Tuning a minibinder against a DUF3144 protein

The target is a DUF3144 domain-containing protein from the Telluria group.

Target sequence: MSEQATQQQQNDDQKFFENIDAYIALANAHENSNKGAPQLVGASLLFAAARYNIFLVARAQGDLETYNGKKEEAKSYFMDQFSKMFDDNWNDYNQHFEQYRNQK

Starting binder sequence: MSEKERAKEQFDEIMELLDEIAEAVKNIDPDAYKKVFRLKMKLYFLLHQVMMGGSEEAAEEIERIYRELVEQ

Co-folded model of the target and the binder:
């Protein structure tokens, strides 16, 4: 058995990957259901991600003043992370264009 | 330098290296490309744990990866 911290991190990594798959499965279900509106689903996911992560920032602060003081740091972090995720996923689709397009 | 600042700097350097590796292998070794992509996903999660949760364990894991891949 590896070190306790390493094993706990591996378990959390697995949950992280599973959660991503579950969110994508839910988005696909919404697209396939009665509306078939991929732009609606995409916009909903984007806003929900921003909303939930602001909850995380806010919970870490003890009061409104501290929360307001974190805005630029939090915004910079999220914009930088999303920019990297965007590029990674863009390049991944570029690499597998025909495969992903035929699967949808 | 704070733990968060150090973790972010290490994360950035790791990601820069992983970008170079991904570019180098994308047309040669599809399995290696996928492993790099998965490692980047794991690093996004690790940094989020540090920045949003203050996780010392995640910061130590970023530092371990940094030493293994960037510093040698």
């Amino acid at each position: 058995m590896s070190e306790q911290a390493t094993q706990q991190q591996q378990n959390d990594d697995q949950k992280f990957f599973e959660n991503i798959d579950a969110y994508i499965a839910l988005a696909n279900a919404h697209e396939n259901s009665n509306k078939g509106a991929p732009q609606l689903v995409g916009a909903s996911l984007l806003f929900a991600a921003a909303r939930y992560n602001i909850f995380l920032v806010a919970r870490a602060q003890g009061d409104l003043e501290t929360y307001n003081g974190k805005k630029e740091e939090a915004k910079s972090y999220f914009m930088d992370q999303f920019s990297k995720m965007f590029d990674d996923n863009w390049n991944d689709y570029n690499q597998h264009f025909e495969q992903y397009r035929n699967q949808k | 330098m704070s733990e968060k600042e150090r973790a972010k700097e290490q994360f950035d350097e790791i990601m820069e290296l992983l970008d170079e590796i991904a570019e180098a292998v994308k047309n040669i070794d599809p399995d290696a490309y996928k492993k790099v992509f998965r490692l980047k996903m794991k690093l996004y999660f690790l940094l989020h744990q540090v920045m949003m949760g203050g996780s010392e364990e995640a910061a130590e894991e970023i530092e371990r990866i940094y030493r293994e891949l960037v510093e040698q």

All structures and effects on binding described here are a model's predictions, presumably reasonable but not measured.

The first step, F37D/R38Y/Y44E in the binder's second helix, is predicted to diminish binding greatly. Originally, Phe37 rests against the target's Asp88 and Asp92, and Arg38 against its Phe17. Tyr44 lies along target Lys84 and Met85, hydrogen bonding to their backbone and to Asp88. The variant cannot be placed reliably, so its contacts are unknown, but trading rings for acids beside an acidic patch is a plausible cause. The starting sequence remains the working design.

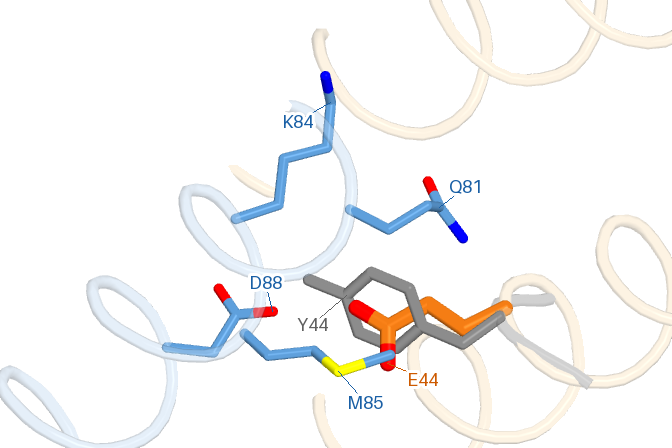
Y44E, overlaid on the earlier design's pose, near target Gln81, Lys84, Met85 and Asp88, with the old side chain gray, the new one orange and target residues blue. Throughout, dashed lines are the polar contacts of just the one model drawn; the discussion ignores those that don't recur across predictions.

With R38Q/M51S, also in the second helix, predicted affinity decreases. Gln38 only grazes the target's Phe17. Ser51 still meets target Tyr77, as methionine did, but binder His48 no longer lies against that ring. Shorter, polar side chains probably cover these aromatic residues less well, and both edits are dropped.

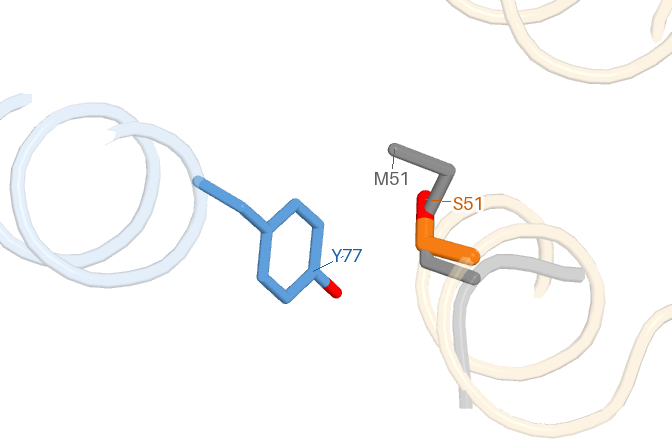
M51S beside target Tyr77.

K8R/M41V is expected to give a weaker binder. In the first helix, Arg8 keeps lysine's salt bridge to the target's Asp80 and adds hydrogen bonds to Ser76 and contact with Tyr77. In the second, Val41 touches target Phe16 as well as Phe17. These added contacts do not explain the decline, and neither edit is kept.

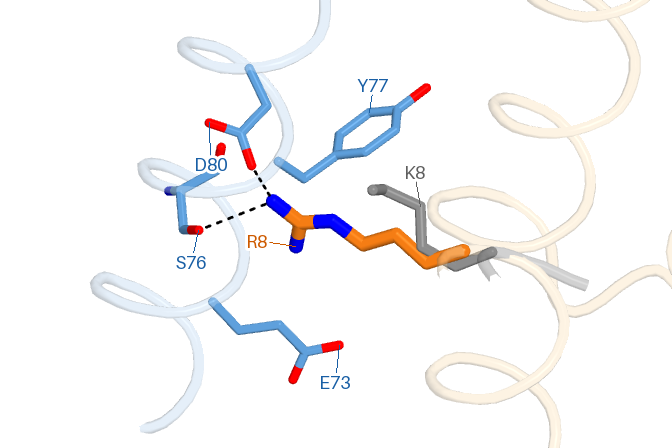
K8R with target Glu73, Ser76, Tyr77 and Asp80.

Predicted affinity falls sharply with K42Y/R64S. Binder Lys42, in the second helix, forms a salt bridge with the target's Asp13, whereas tyrosine touches that residue without pairing its charge. Position 64, in the third helix, has no lasting target contact either way. The lost bridge is the visible suspect, though an effect on the binder's own fold is possible. The working design stands.

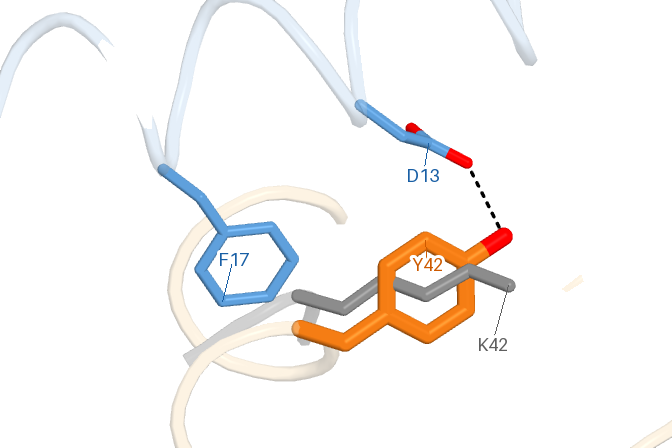
K42Y near target Asp13 and Phe17.

F11Q/Y33W is predicted to boost binding. In the second helix, Tyr33 lay against the target's His96. The larger Trp33 instead spreads over Asn91, Asp92 and Gln95 and hydrogen bonds to Asp92, as its ring NH allows. In the first helix, Gln11 gives up most of phenylalanine's contact with target Gln81 and Lys84. Tryptophan seems the likelier source of the gain, but the edits are tested only together, and both enter the working design.

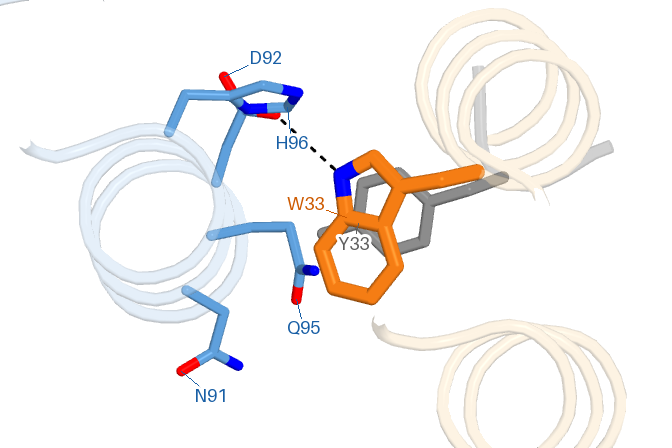
Y33W among target Asn91, Asp92, Gln95 and His96.

Predicted affinity increases with P30D/M51F. Early in the second helix, Asp30 hydrogen bonds to the target's His96, where proline made no lasting contact. Farther along, Phe51 keeps methionine's contact with target Tyr77 and extends to Glu73, which also gains a salt bridge from binder Lys4. A new polar bond and a broader nonpolar surface could each help. Both edits are carried forward.

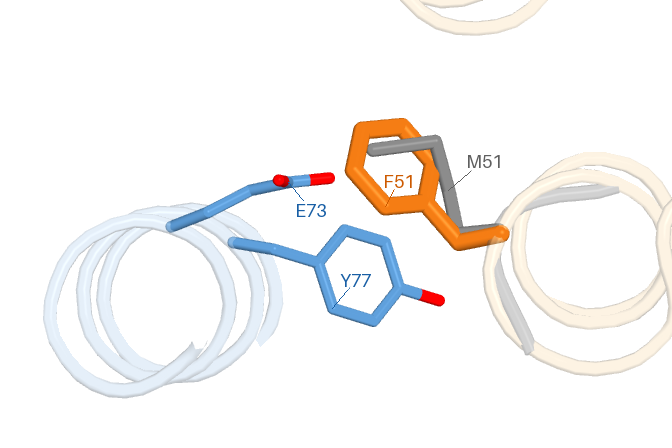
M51F against target Glu73 and Tyr77.

N27T/F51E is inferior by the score. In the loop between the first two helices, Thr27 only brushes the target's Gln95, much as asparagine did. Glu51 still touches target Tyr77 but brings a negative charge close to Glu73, whose salt bridge with binder Lys4 disappears. Repulsion in place of an aromatic contact probably accounts for the loss, and the edits are set aside.

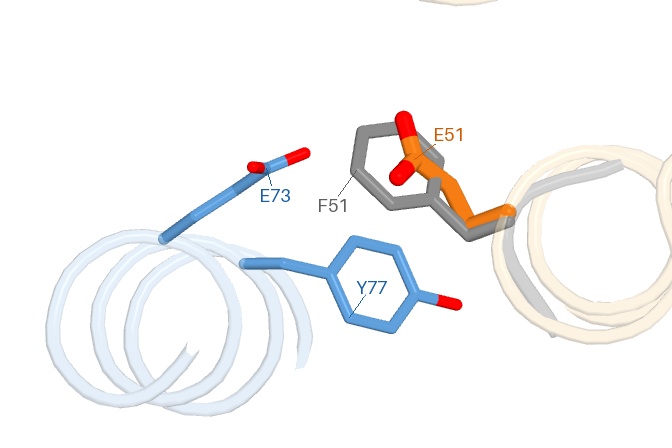
F51E beside target Glu73 and Tyr77.

The step N27Y/R38Y/Y44V is predicted to diminish binding. Binder Tyr27 gains hydrogen bonds to the target's Asn94 and Gln95, and Tyr38 preserves contact with its Phe17. Val44, however, reaches only target Met85, losing tyrosine's contact with Lys84 and all its hydrogen bonds. Valine has neither the length nor the hydroxyl for that role, which may outweigh the gains in the loop. None of the edits is adopted.

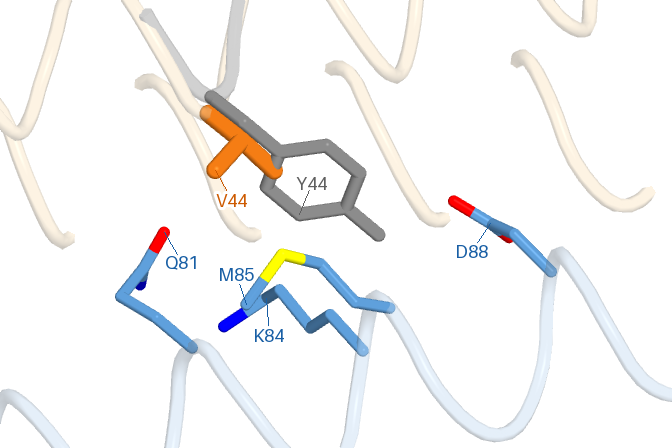
Y44V near target Gln81, Lys84, Met85 and Asp88.

Q11S/K34S/L47S is expected to be a much weaker binder. Serines at 11 and 34 lose what were only faint contacts, with the target's Gln81 and Lys84 and with its His96, respectively. In the second helix, Ser47 scarcely reaches target Tyr77, which leucine covered, and binder His48 also stops resting against that ring. Lost nonpolar contact is a likely cause, though serines may also destabilize the helices. The working design is unchanged.

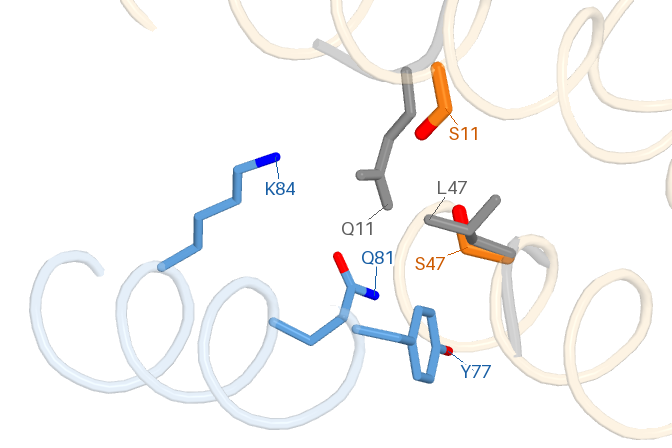
L47S and Q11S with target Tyr77, Gln81 and Lys84.

M15L/F45Y/M52I leaves predicted affinity essentially level. In the first helix, Leu15 picks up the target's Lys84. In the second, Tyr45 stays against target Asp13 and Phe16, releases Asp12, and hydrogen bonds to Gln9 and Asp13. Ile52 keeps target Leu56 but exchanges Val57 and Phe78 for Tyr77. These conservative edits may offset one another, and they are not retained.

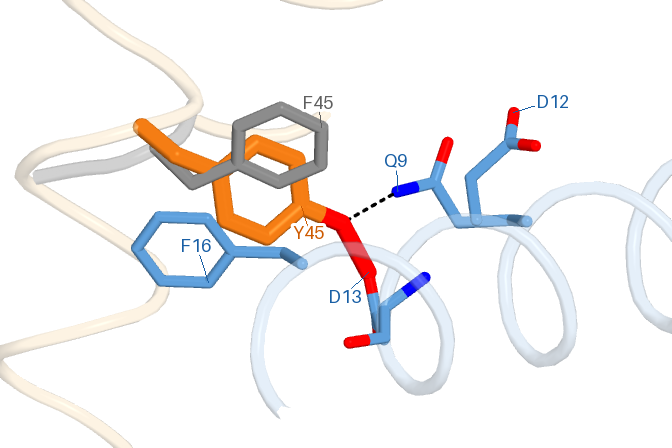
F45Y among target Gln9, Asp12, Asp13 and Phe16.

With K42V/L47F, predicted affinity decreases steeply. Binder Val42 touches the target's Asp13 but cannot form a salt bridge. Phe47 adds target Gln81 to its contact with Tyr77, while neighboring His48 loses its hydrogen bond to Asn53, its backbone bond to Tyr77 and its contact with Phe78 on the target. The missing charge could be responsible, as could a bulky ring displacing the histidine. Both edits are discarded.

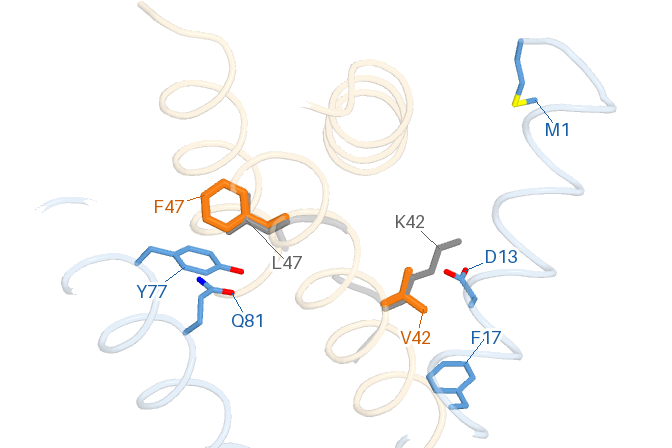
K42V and L47F with target Met1, Asp13, Phe17, Tyr77 and Gln81.

Q11R/F45D/L47I is inferior by the score and is not kept. Binder Arg11 gains a salt bridge to the target's Asp80 and a hydrogen bond to Gln81, although binder Asp12 loses its bridge to target Lys84. Ile47 still meets target Tyr77. Asp45 retains contact with target Phe16 but sets a negative charge beside Asp13, where a ring had been. That mismatch is the most plausible liability.

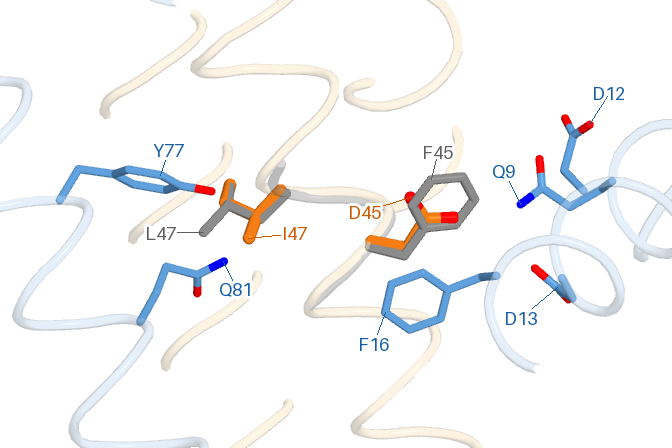
F45D and L47I with target Gln9, Asp12, Asp13, Phe16, Tyr77 and Gln81.

K26W/K40D is predicted to diminish binding severely. In the loop, Trp26 maintains contact with the target's Gln95 and adds a hydrogen bond. In the second helix, Asp40 turns a salt bridge with target Asp88 into a meeting of like charges. Binder Asp19 is already near that residue, so the reversal probably crowds the site with negative charge. Both lysines stay.

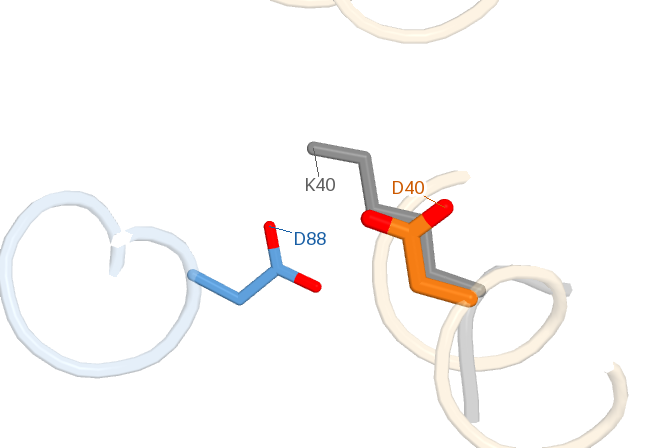
K40D facing target Asp88.

K8W/F37K/E57I is expected to be a stronger binder. Trp8 gives up the salt bridge to the target's Asp80 but hydrogen bonds to it, lies across Ser76 and Tyr77, and removes a positive charge near target Lys84. Lys37 replaces a ring on an acidic surface with a salt bridge to target Asp92. In the third helix, Ile57 reaches target Ala5, where glutamate had no lasting partner. Any of these could contribute, and all join the working design.

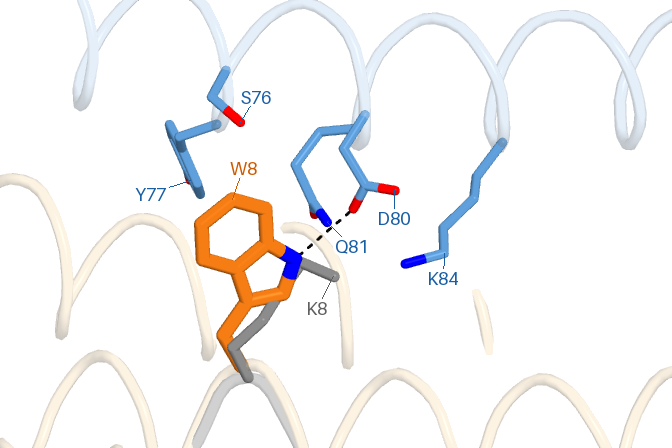
K8W with target Ser76, Tyr77, Asp80, Gln81 and Lys84.

Predicted affinity decreases with W8K/L47Y, so the working design holds. Binder Lys8 recovers its bridge to the target's Asp80, but leaves Ser76 and Tyr77 and again sits near Lys84. Tyr47 extends to target Gln81, while binder His48 loses the same contacts it lost beside Phe47. This recurrence suggests that a ring at 47 disturbs the histidine, although removing tryptophan may matter too.

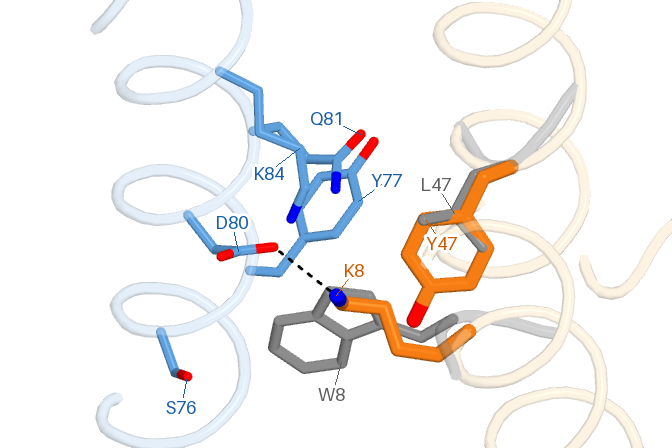
W8K and L47Y near target Ser76, Tyr77, Asp80, Gln81 and Lys84.

F45Y/L47Y/H48K is far inferior by the score and is not adopted. Binder Tyr45 touches the target's Asp12 and Phe16 but no longer Asp13, and Tyr47 stays on target Tyr77. Lys48 preserves the hydrogen bond to target Asn53, yet loses histidine's bonds to Tyr77 and its contact with Phe78. Binder Met52 also parts from both target rings. Since Tyr45 appeared earlier without a net penalty, the edits at 47 and 48 are the likelier causes.

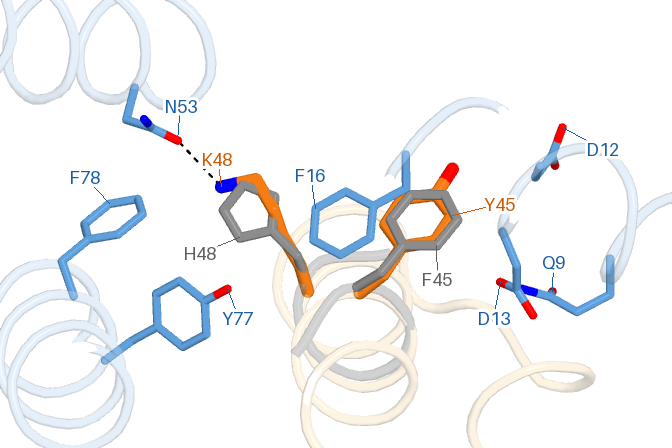
H48K and F45Y with target Gln9, Asp12, Asp13, Phe16, Asn53, Tyr77 and Phe78.

The best design overall carries K8W/F11Q/P30D/Y33W/F37K/M51F/E57I. It has a confidently modelled interface and is predicted to bind far more strongly than the starting sequence.

Final binder sequence: MSEKERAWEQQDEIMELLDEIAEAVKNIDDDAWKKVKRLKMKLYFLLHQVFMGGSEIAAEEIERIYRELVEQ

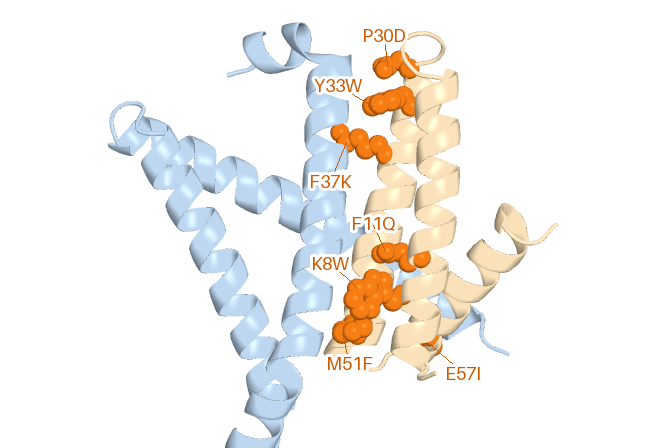
The whole final complex, with the target pale blue, the binder pale orange and side chains that differ from the start shown as orange spheres.

The predictions favor an interface carried mainly by the binder's second helix, though each preference is inferred from combined edits. Around the target's Tyr77 and Phe78, they favor leucine at 47, histidine at 48 to hydrogen bond with Asn53 and Tyr77, and large nonpolar residues such as Trp8, Phe51 and Met52. Tyrosine at 44 suits the target's Lys84, Met85 and Asp88, and an aromatic ring at 45 suits its Phe16. Lysines at 37 and 40 complement target Asp92 and Asp88. Lysine is also favored at 42, although in the final model it rests against target Phe17 rather than pairing with Asp13. Toward the target's C-terminus, binder Trp33 and Asp30 supply hydrogen bonds to Asp92 and His96.

The predictions disfavor acids at binder positions 37, 40, 44, 45 and 51, all of which face target acids. They also disfavor small side chains at 44, 47 and 51, a ring at 47, and replacement of Lys42 or His48.